Student: The target is the CRISPR type III-B/RAMP module-associated protein Cmr5 from Marinobacterium.

Target sequence: MSPRKSVETASRQQTIAQQRAGFALKKVLAVTPDKETANRFKAYANSLPAMIQTNGIGQALAFAKMKGNGRGPEASAWLALYKAVSEWLTTGERGIWPAQQDVMEAIVAGDQYQYQRAHAEAQALLSWIKQFARAEIAGDSHE

Starting nanobody sequence: EVQLVESGGGVVQPGGSLRLSCVASRIDVETYIMAWYRQTPGNQRDWLATIFEGDYTVYADSVKGRFTVSRDNAKNTVYLQMNSLRPEDTALYYCRDILRGYWGQGTLVTVSS

Predicted starting complex, target first:
């Protein structure tokens, strides 16, 4: 195997970590046009990491998906947050389940190693989402 | 405290190019996430591009392929290279330390036929 292939492999791993922050920023920017949705998204991004830690990623994401199934700014915010995590875990070269379209189906079918990776990646992504939401979503952020 | 000073704005014809500079003071490792925004009268500031640690860059769809953000750490400067400028690119351009929220005062770009 040539040195160029080895360098590309290491660069891909570093790029995945860098790509996480860029992905998080774009997802936060996508909710900013609607102030009510944005404020709730910011609050929920603060809450979801703890829910994942306490209840596990499967239960926490199922809750977010259920809350996102309604109407209004709360549902829109939960859906945006759910879809951000789901897309990160299921899309592209960085995805734990790149062939899946929805993270809930992937979690049910996945093994324990994939579950642990999904937990770690979700927490890392949400850490960036929380920081960028704090930076980009101004005003009445306490709820 | 970070201070950000933009420069390089001016008047240019459609299809032209400009390079904006943002000179920063007291930047540390935590402020390596730098971004460019622009604002037209009566509108919110629009995000354009961000440069992350390790020079990873992301762009808004409206400027991807035309604008390039870069950084020279030795000069504490972030650049925005703007090519193929259009009249709709006329705006006040700001650089920002995203995580700390610092803004520069802006530099005006006018693209007129």
């Amino acid at each position: 195997m040539s040195p160029r292939k080895s360098v590309e492999t290491a660069s891909r791993q570093q790029t995945i970590a860098q790509q996480r922050a860029g992905f998080a920023l774009k997802k936060v920017l996508a909710v900013t046009p609607d102030k009510e949705t944005a404020n709730r998204f910011k609050a929920y991004a603060n809450s979801l990491p703890a829910m994942i830690q306490t209840n596990g990623i499967g239960q926490a994401l199922a809750f977010a998906k259920m809350k996102g199934n309604g109407r209004g700014p709360e549902a829109s915010a939960w859906l945006a947050l759910y879809k951000a995590v789901s897309e990160w875990l299921t899309t592209g070269e960085r995805g734990i389940w790149p062939a899946q379209q929805d993270v809930m189906e992937a979690i049910v079918a996945g093994d324990q190693y994939q579950y642990q990776r999904a937990h770690a990646e979700a927490q890392a992504l949400l850490s960036w989402i929380k920081q960028f939401a704090r930076a980009e979503i101004a005003g009445d952020s306490h709820e | 405290e970070v201070q950000l000073v933009e420069s390089g704005g001016g008047v240019v014809q459609p299809g032209g190019s400009l390079r904006l500079s943002c000179v920063a003071s007291r930047i540390d490792v935590e402020t390596y996430i730098m971004a460019w925004y622009r604002q037209t009268p009566g509108n919110q500031r629009d995000w354009l591009a961000t440069i992350f640690e390790g020079d990873y860059t992301v762009y808004a769809d409206s400027v991807k392929g035309r604008f390039t953000v870069s950084r020279d750490n030795a000069k504490n400067t972030v650049y925005l290279q703007m090519n193929s400028l259009r009249p709709e690119d006329t705006a006040l351009y700001y650089c920002r330390d995203i995580l700390r929220g610092y803004w520069g005062q802006g530099t005006l770009v006018t693209v007129s036929s």

Tutor: Every structure and outcome here comes from computation, with no affinity measured.

Student: How does binding shift, if at all, with V58W, numbering straight along the nanobody chain?

Tutor: It is predicted to shift sharply downward. The binder's V58, in CDR2, only grazes the target's G22 and K26, and with tryptophan there the nanobody has no reliable placement on the target. A large double ring may not fit so close to the target's helix. The starting design remains the current lead.

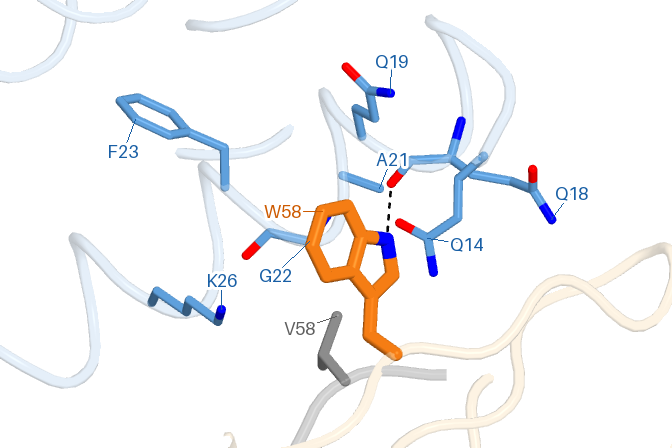
V58W near the target's G22 and K26, with the old side chain gray, the new one orange and target residues blue. These views use one predicted model apiece and draw its polar contacts as dashes; the text counts only contacts that most of the models share.

Student: Is the variant with Y56F and R96V likely to gain or lose affinity?

Tutor: Likely to lose a great deal, by prediction. The binder's Y56, in CDR2, rests against the target's Q18 and Q19. Its R96, in CDR3, forms a salt bridge with the target's E136 and a hydrogen bond to the backbone of A135. Valine's side chain can make neither bond, and phenylalanine lacks tyrosine's hydroxyl. No dependable complex emerges, and either swap could be responsible.

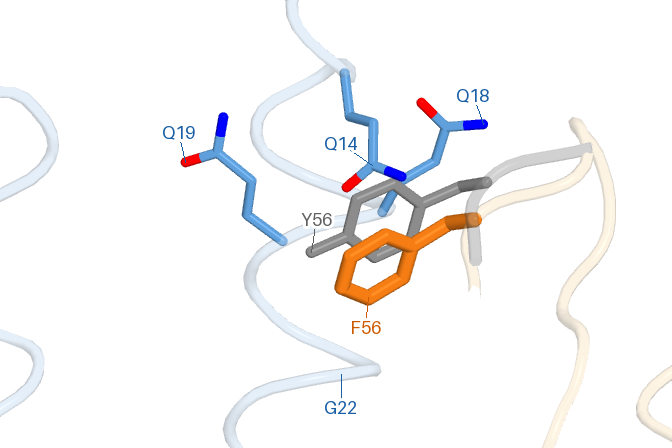
Y56F with the target's Q14, Q18, Q19 and G22.

Student: What would you expect from I98W?

Tutor: Expect much weaker binding. In the current lead, I98 of CDR3 lies against the ring of the target's F132. Tryptophan is also hydrophobic, yet the variant's position becomes uncertain, so I infer that size and shape matter here.

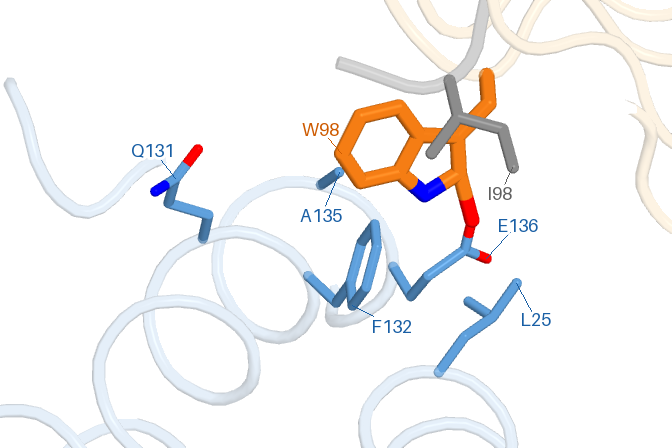
I98W with the target's L25, Q131, F132, A135 and E136.

Student: Do G54S and L99K together impair binding?

Tutor: Yes, predicted binding is severely impaired. The binder's G54, in CDR2, just brushes the target's Q18, while L99, in CDR3, sits against the target's Q131 and F132. Serine restricts a flexible backbone, and lysine brings charge to a largely nonpolar contact. Either could explain why the variant finds no clear binding position.

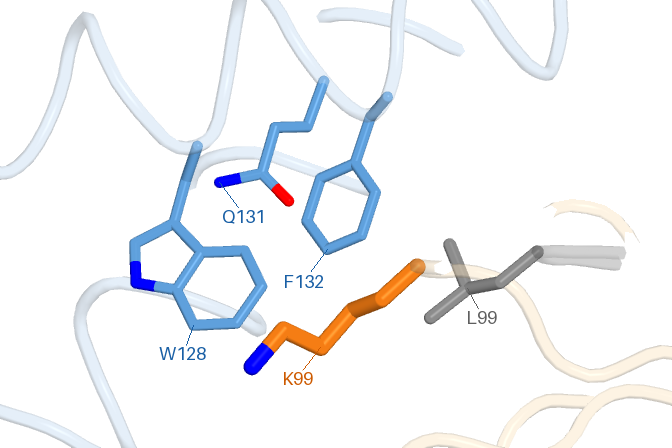
L99K with the target's W128, Q131 and F132.

Student: Suppose Y59H and I98V were present. Would the nanobody become a poorer binder?

Tutor: Yes, a poorer one in the prediction, though the drop is less severe than the earlier ones. The binder's Y59, in CDR2, hydrogen-bonds through its backbone to the target's K26, which histidine could in principle also do. Valine is a carbon short of isoleucine and may cover the target's F132 less well. The variant's placement is too doubtful to confirm either idea.

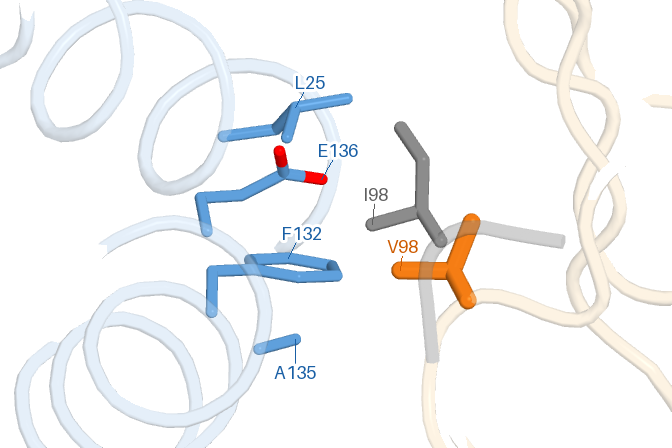
I98V with the target's L25, F132, A135 and E136.

Student: Up, down, or flat: binding after R96Y and I98L?

Tutor: Far down, as modelled, with no trustworthy arrangement of the complex. Tyrosine removes the positive charge that pairs with the target's E136. Leucine keeps isoleucine's size beside the target's F132 but branches differently. Because they come together, I cannot say whether leucine alone would be tolerated.

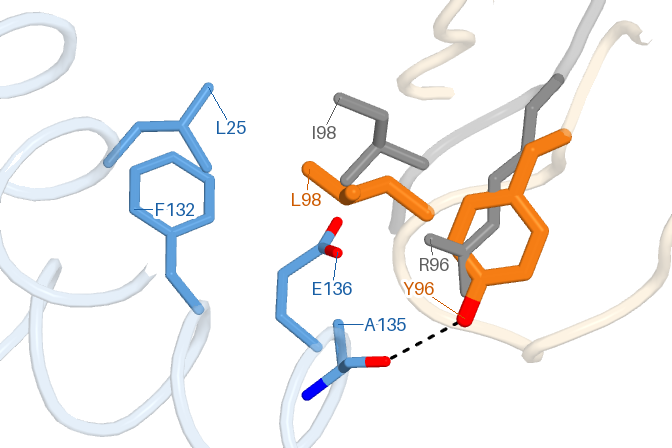
I98L and R96Y with the target's L25, F132, A135 and E136.

Student: Can you tell me how binding shifts with I33W?

Tutor: The prediction shifts steeply downward. The binder's I33, in CDR1, nestles against the target's W128 and F132. A compact hydrocarbon suits those aromatic faces, whereas another big ring may crowd them. With tryptophan, the nanobody no longer settles in a definite place.

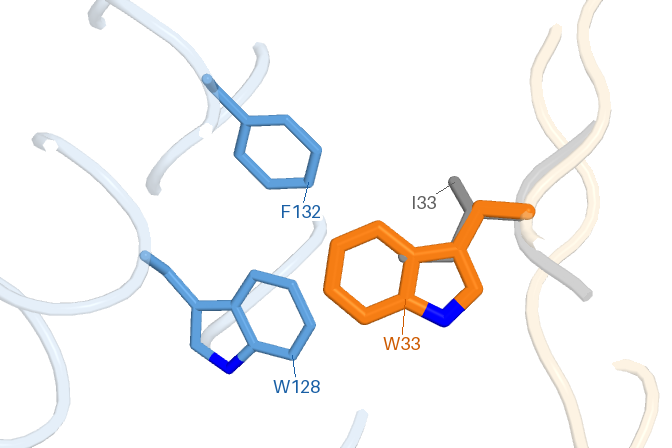
I33W, laid onto the earlier design's pose, with the target's W128 and F132.

Student: Assess whether the L99R variant is likely to gain or lose affinity.

Tutor: Likely to lose heavily, according to the prediction. Leucine's fit against the target's Q131 and F132 gives way to an uncertain complex. Arginine can stack on aromatic rings in other settings, but this lone swap suggests that a nonpolar side chain suits the spot better, in keeping with the L99K variant.

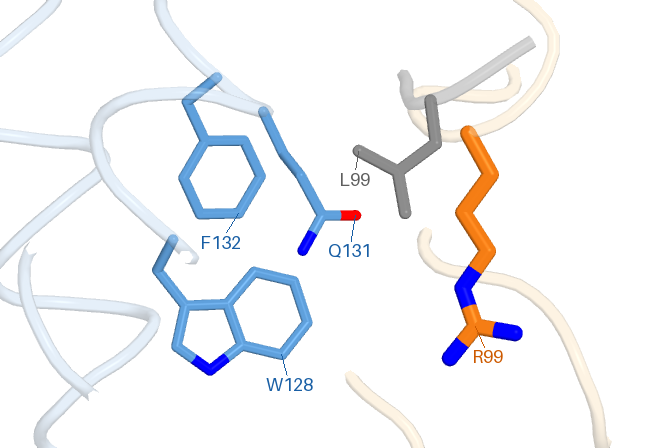
L99R, laid onto the earlier design's pose, with the target's W128, Q131 and F132.

Student: What would you expect if R96F were applied?

Tutor: Expect far weaker binding, with no convincing placement. Phenylalanine can neither pair with the target's E136 nor donate a side-chain hydrogen bond to the backbone of A135. This swap stands alone, so it is direct evidence that the prediction depends on arginine, probably through those polar bonds.

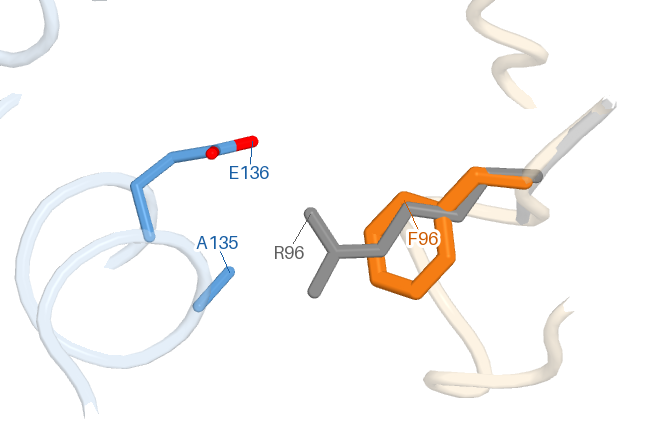
R96F, laid onto the earlier design's pose, with the target's A135 and E136.

Student: Does combining I33F and R96K impair binding?

Tutor: Yes, computed binding suffers greatly, and the binding position is unresolved. Lysine keeps the charge but lacks arginine's flat, branched tip, which may be needed to reach both A135 and E136 on the target. Phenylalanine also adds bulk beside the target's W128 and F132, so lysine cannot be singled out.

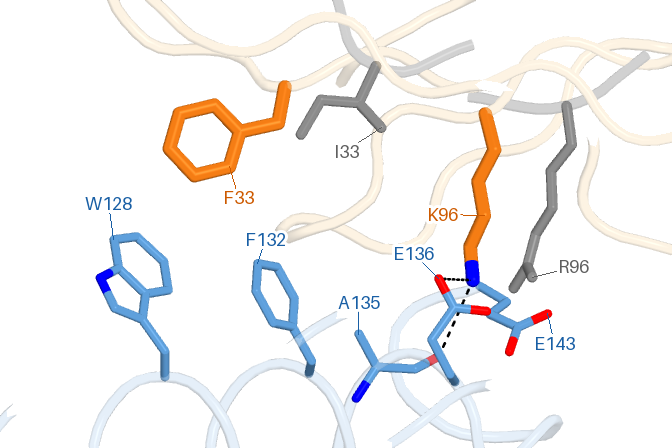
R96K and I33F with the target's W128, F132, A135, E136 and E143.

Student: With Y56L and R96F, would this be a poorer binder?

Tutor: Yes, it is predicted to be much poorer, and its placement is unreliable. Leucine removes the ring lying against the target's Q18 and Q19. But R96F already causes a large drop alone, so this variant says little about the binder's position 56.

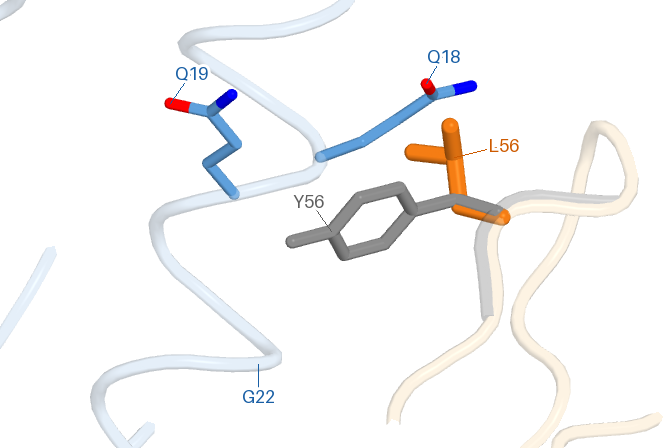
Y56L, laid onto the earlier design's pose, with the target's Q18, Q19 and G22.

Student: After I33M and R96I, is binding up, down, or flat?

Tutor: Well down in the prediction, without a credible complex. Methionine offers the target's W128 and F132 a longer, more flexible hydrophobic chain, while isoleucine offers its E136 no charge. Losing arginine could account for the result, though methionine may contribute.

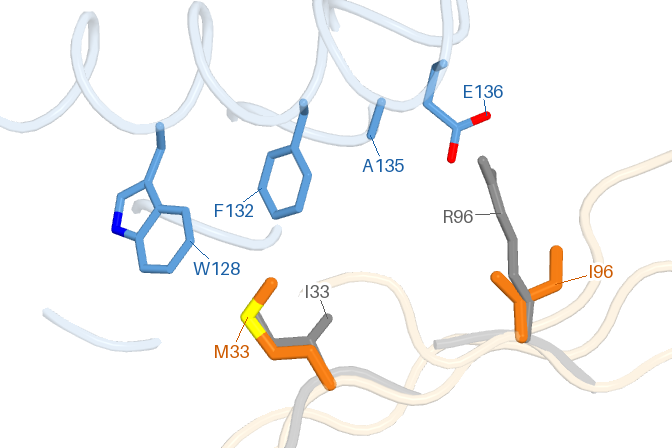
I33M and R96I, laid onto the earlier design's pose, with the target's W128, F132, A135 and E136.

Student: How does binding shift with I33L and R96K?

Tutor: It shifts far downward, as computed. Both swaps are conservative, keeping a hydrocarbon for the target's W128 and F132 and a positive charge for its E136. Even so, the nanobody has no clear seat. Exact shape seems to matter at one or both positions.

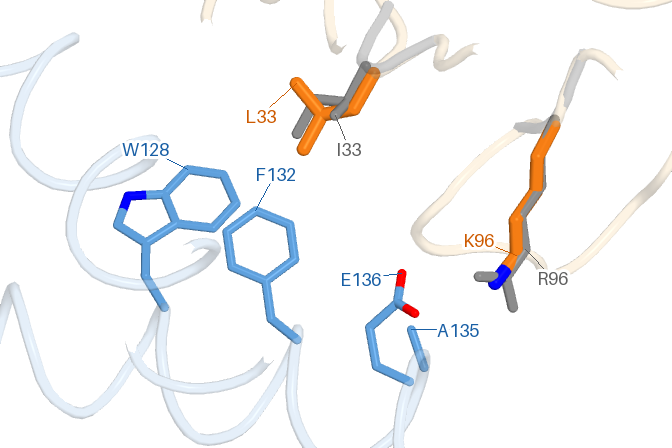
R96K and I33L, laid onto the earlier design's pose, with the target's W128, F132, A135 and E136.

Student: Is the variant with Y56F and L99Q likely to gain or lose affinity?

Tutor: Likely to lose much of its predicted affinity, and its position is again uncertain. Phenylalanine drops the hydroxyl near the target's Q18 and Q19, and glutamine puts a polar amide beside the target's F132. That fits a preference for a nonpolar residue at the binder's position 99, though neither swap is isolated. The starting design is still the current lead.

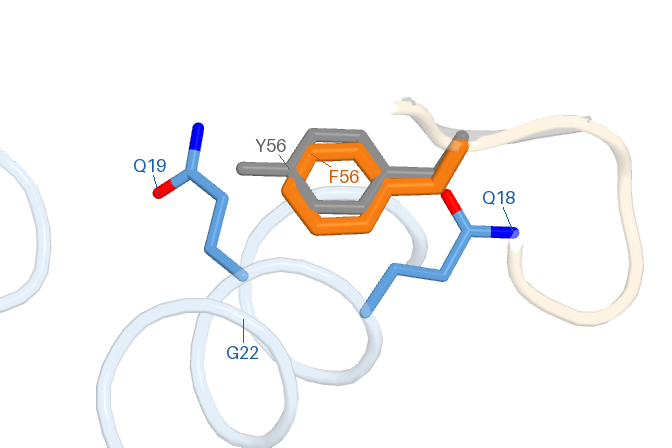
Y56F, laid onto the earlier design's pose, with the target's Q18, Q19 and G22.

Student: What would you expect from E53W together with Y59A?

Tutor: Expect much stronger binding. The binder's E53, in CDR2, offers just a backbone hydrogen bond to the target's Q18. W53 keeps that bond and spreads its rings over the target's A17, Q18, A21 and W128. The small alanines plausibly leave room for a broad hydrophobic side chain. Meanwhile, the binder's A59 preserves the backbone bond to the target's K26.

The new contacts point to tryptophan as the likelier cause, although it is not tried alone. This variant, with both swaps, becomes the current lead.

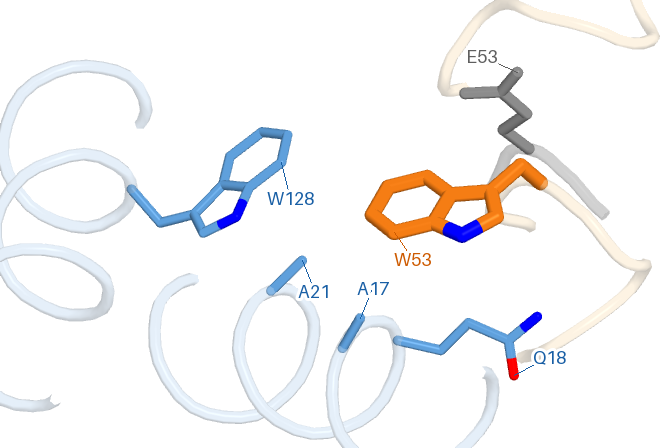
E53W with the target's A17, Q18, A21 and W128.

Student: Do V58I and A59Y impair binding of the current lead?

Tutor: No, they improve predicted binding. The binder's V58 only skims the target's G22, L25 and K26, whereas I58 fits snugly against them. One extra carbon seems to fill a gap that tryptophan may overfill. Restoring Y59 keeps the backbone bond to the target's K26, which evidently works with either side chain.

Elsewhere, the binder's W47 loses contact with the target's L25, and its F52 with the target's F132. The net gain belongs to the pair of swaps, and both carry forward in the current lead.

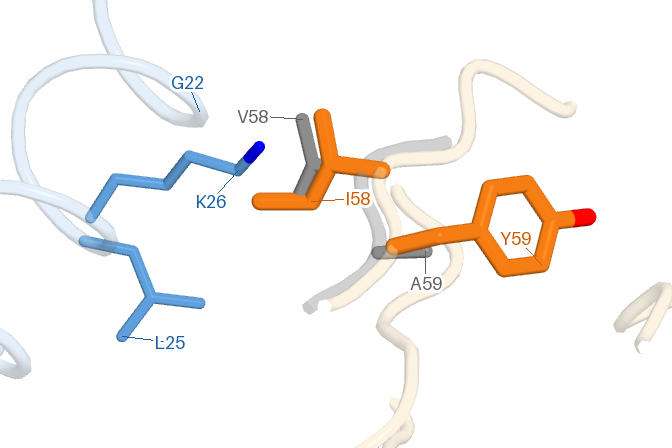
V58I and A59Y with the target's G22, L25 and K26.

Student: Suppose Y32R were added. Would the nanobody become a poorer binder?

Tutor: No, it is predicted to be a better one. Neither tyrosine nor arginine at this CDR1 position touches the target consistently, so the contacts do not explain the gain. The swap is kept in the current lead.

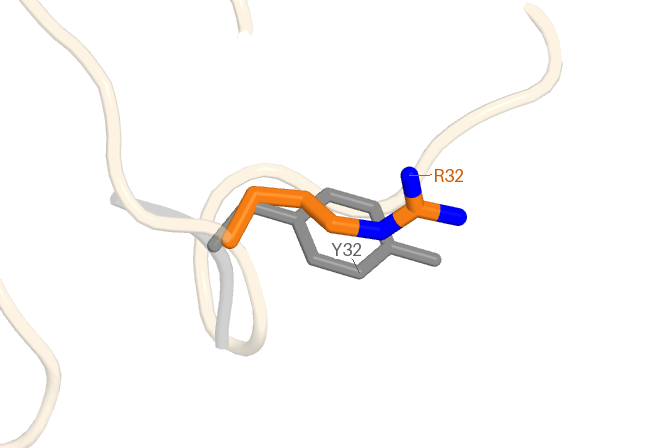
Y32R, with no target residue close enough to be drawn.

Student: Which design comes out best overall?

Tutor: That last variant, which differs from the start by Y32R, E53W and V58I. It is predicted to bind far better than the starting design, and its modelled interface is confident.

Final sequence: EVQLVESGGGVVQPGGSLRLSCVASRIDVETRIMAWYRQTPGNQRDWLATIFWGDYTIYADSVKGRFTVSRDNAKNTVYLQMNSLRPEDTALYYCRDILRGYWGQGTLVTVSS

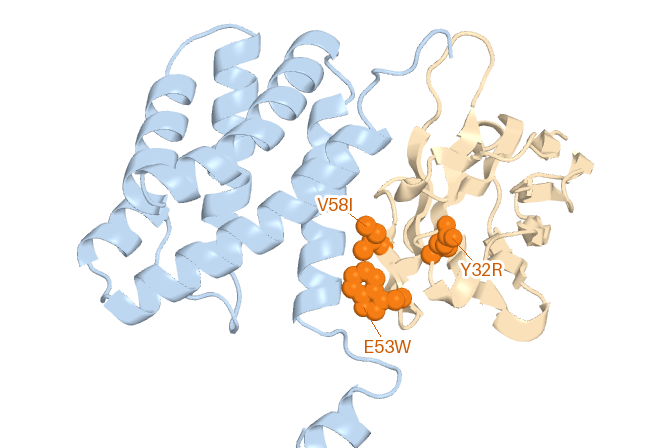
The whole final complex, with the target pale blue, the binder pale orange and the side chains that differ from the start as orange spheres.

Student: What does this target want from a binder?

Tutor: The predictions favor compact hydrophobic side chains around the target's W128 and F132, supplied by the binder's I33, I98 and L99. They also favor arginine at binder position 96 for the target's A135 backbone and E136, which the framework residue Y37 hydrogen-bonds to as well.

Along the target's helical stretch from A17 to L29, they favor a broad aromatic at binder position 53 and a medium branched side chain at 58, though each arrives with a partner swap. The binder's W47, T50, F52 and Y56 cover more of that surface, and position 59 contributes through its backbone. R32 is favored for reasons the contacts leave open.

The predictions argue against tryptophan at binder positions 33, 58 or 98, charged or polar residues at 99, and replacing R96. Every variant that alters position 33, 56, 96, 98 or 99 fares worse, though many of those swaps are tried only in pairs. Added bulk appears to pay where the target has room for it and the existing hydrogen bonds survive.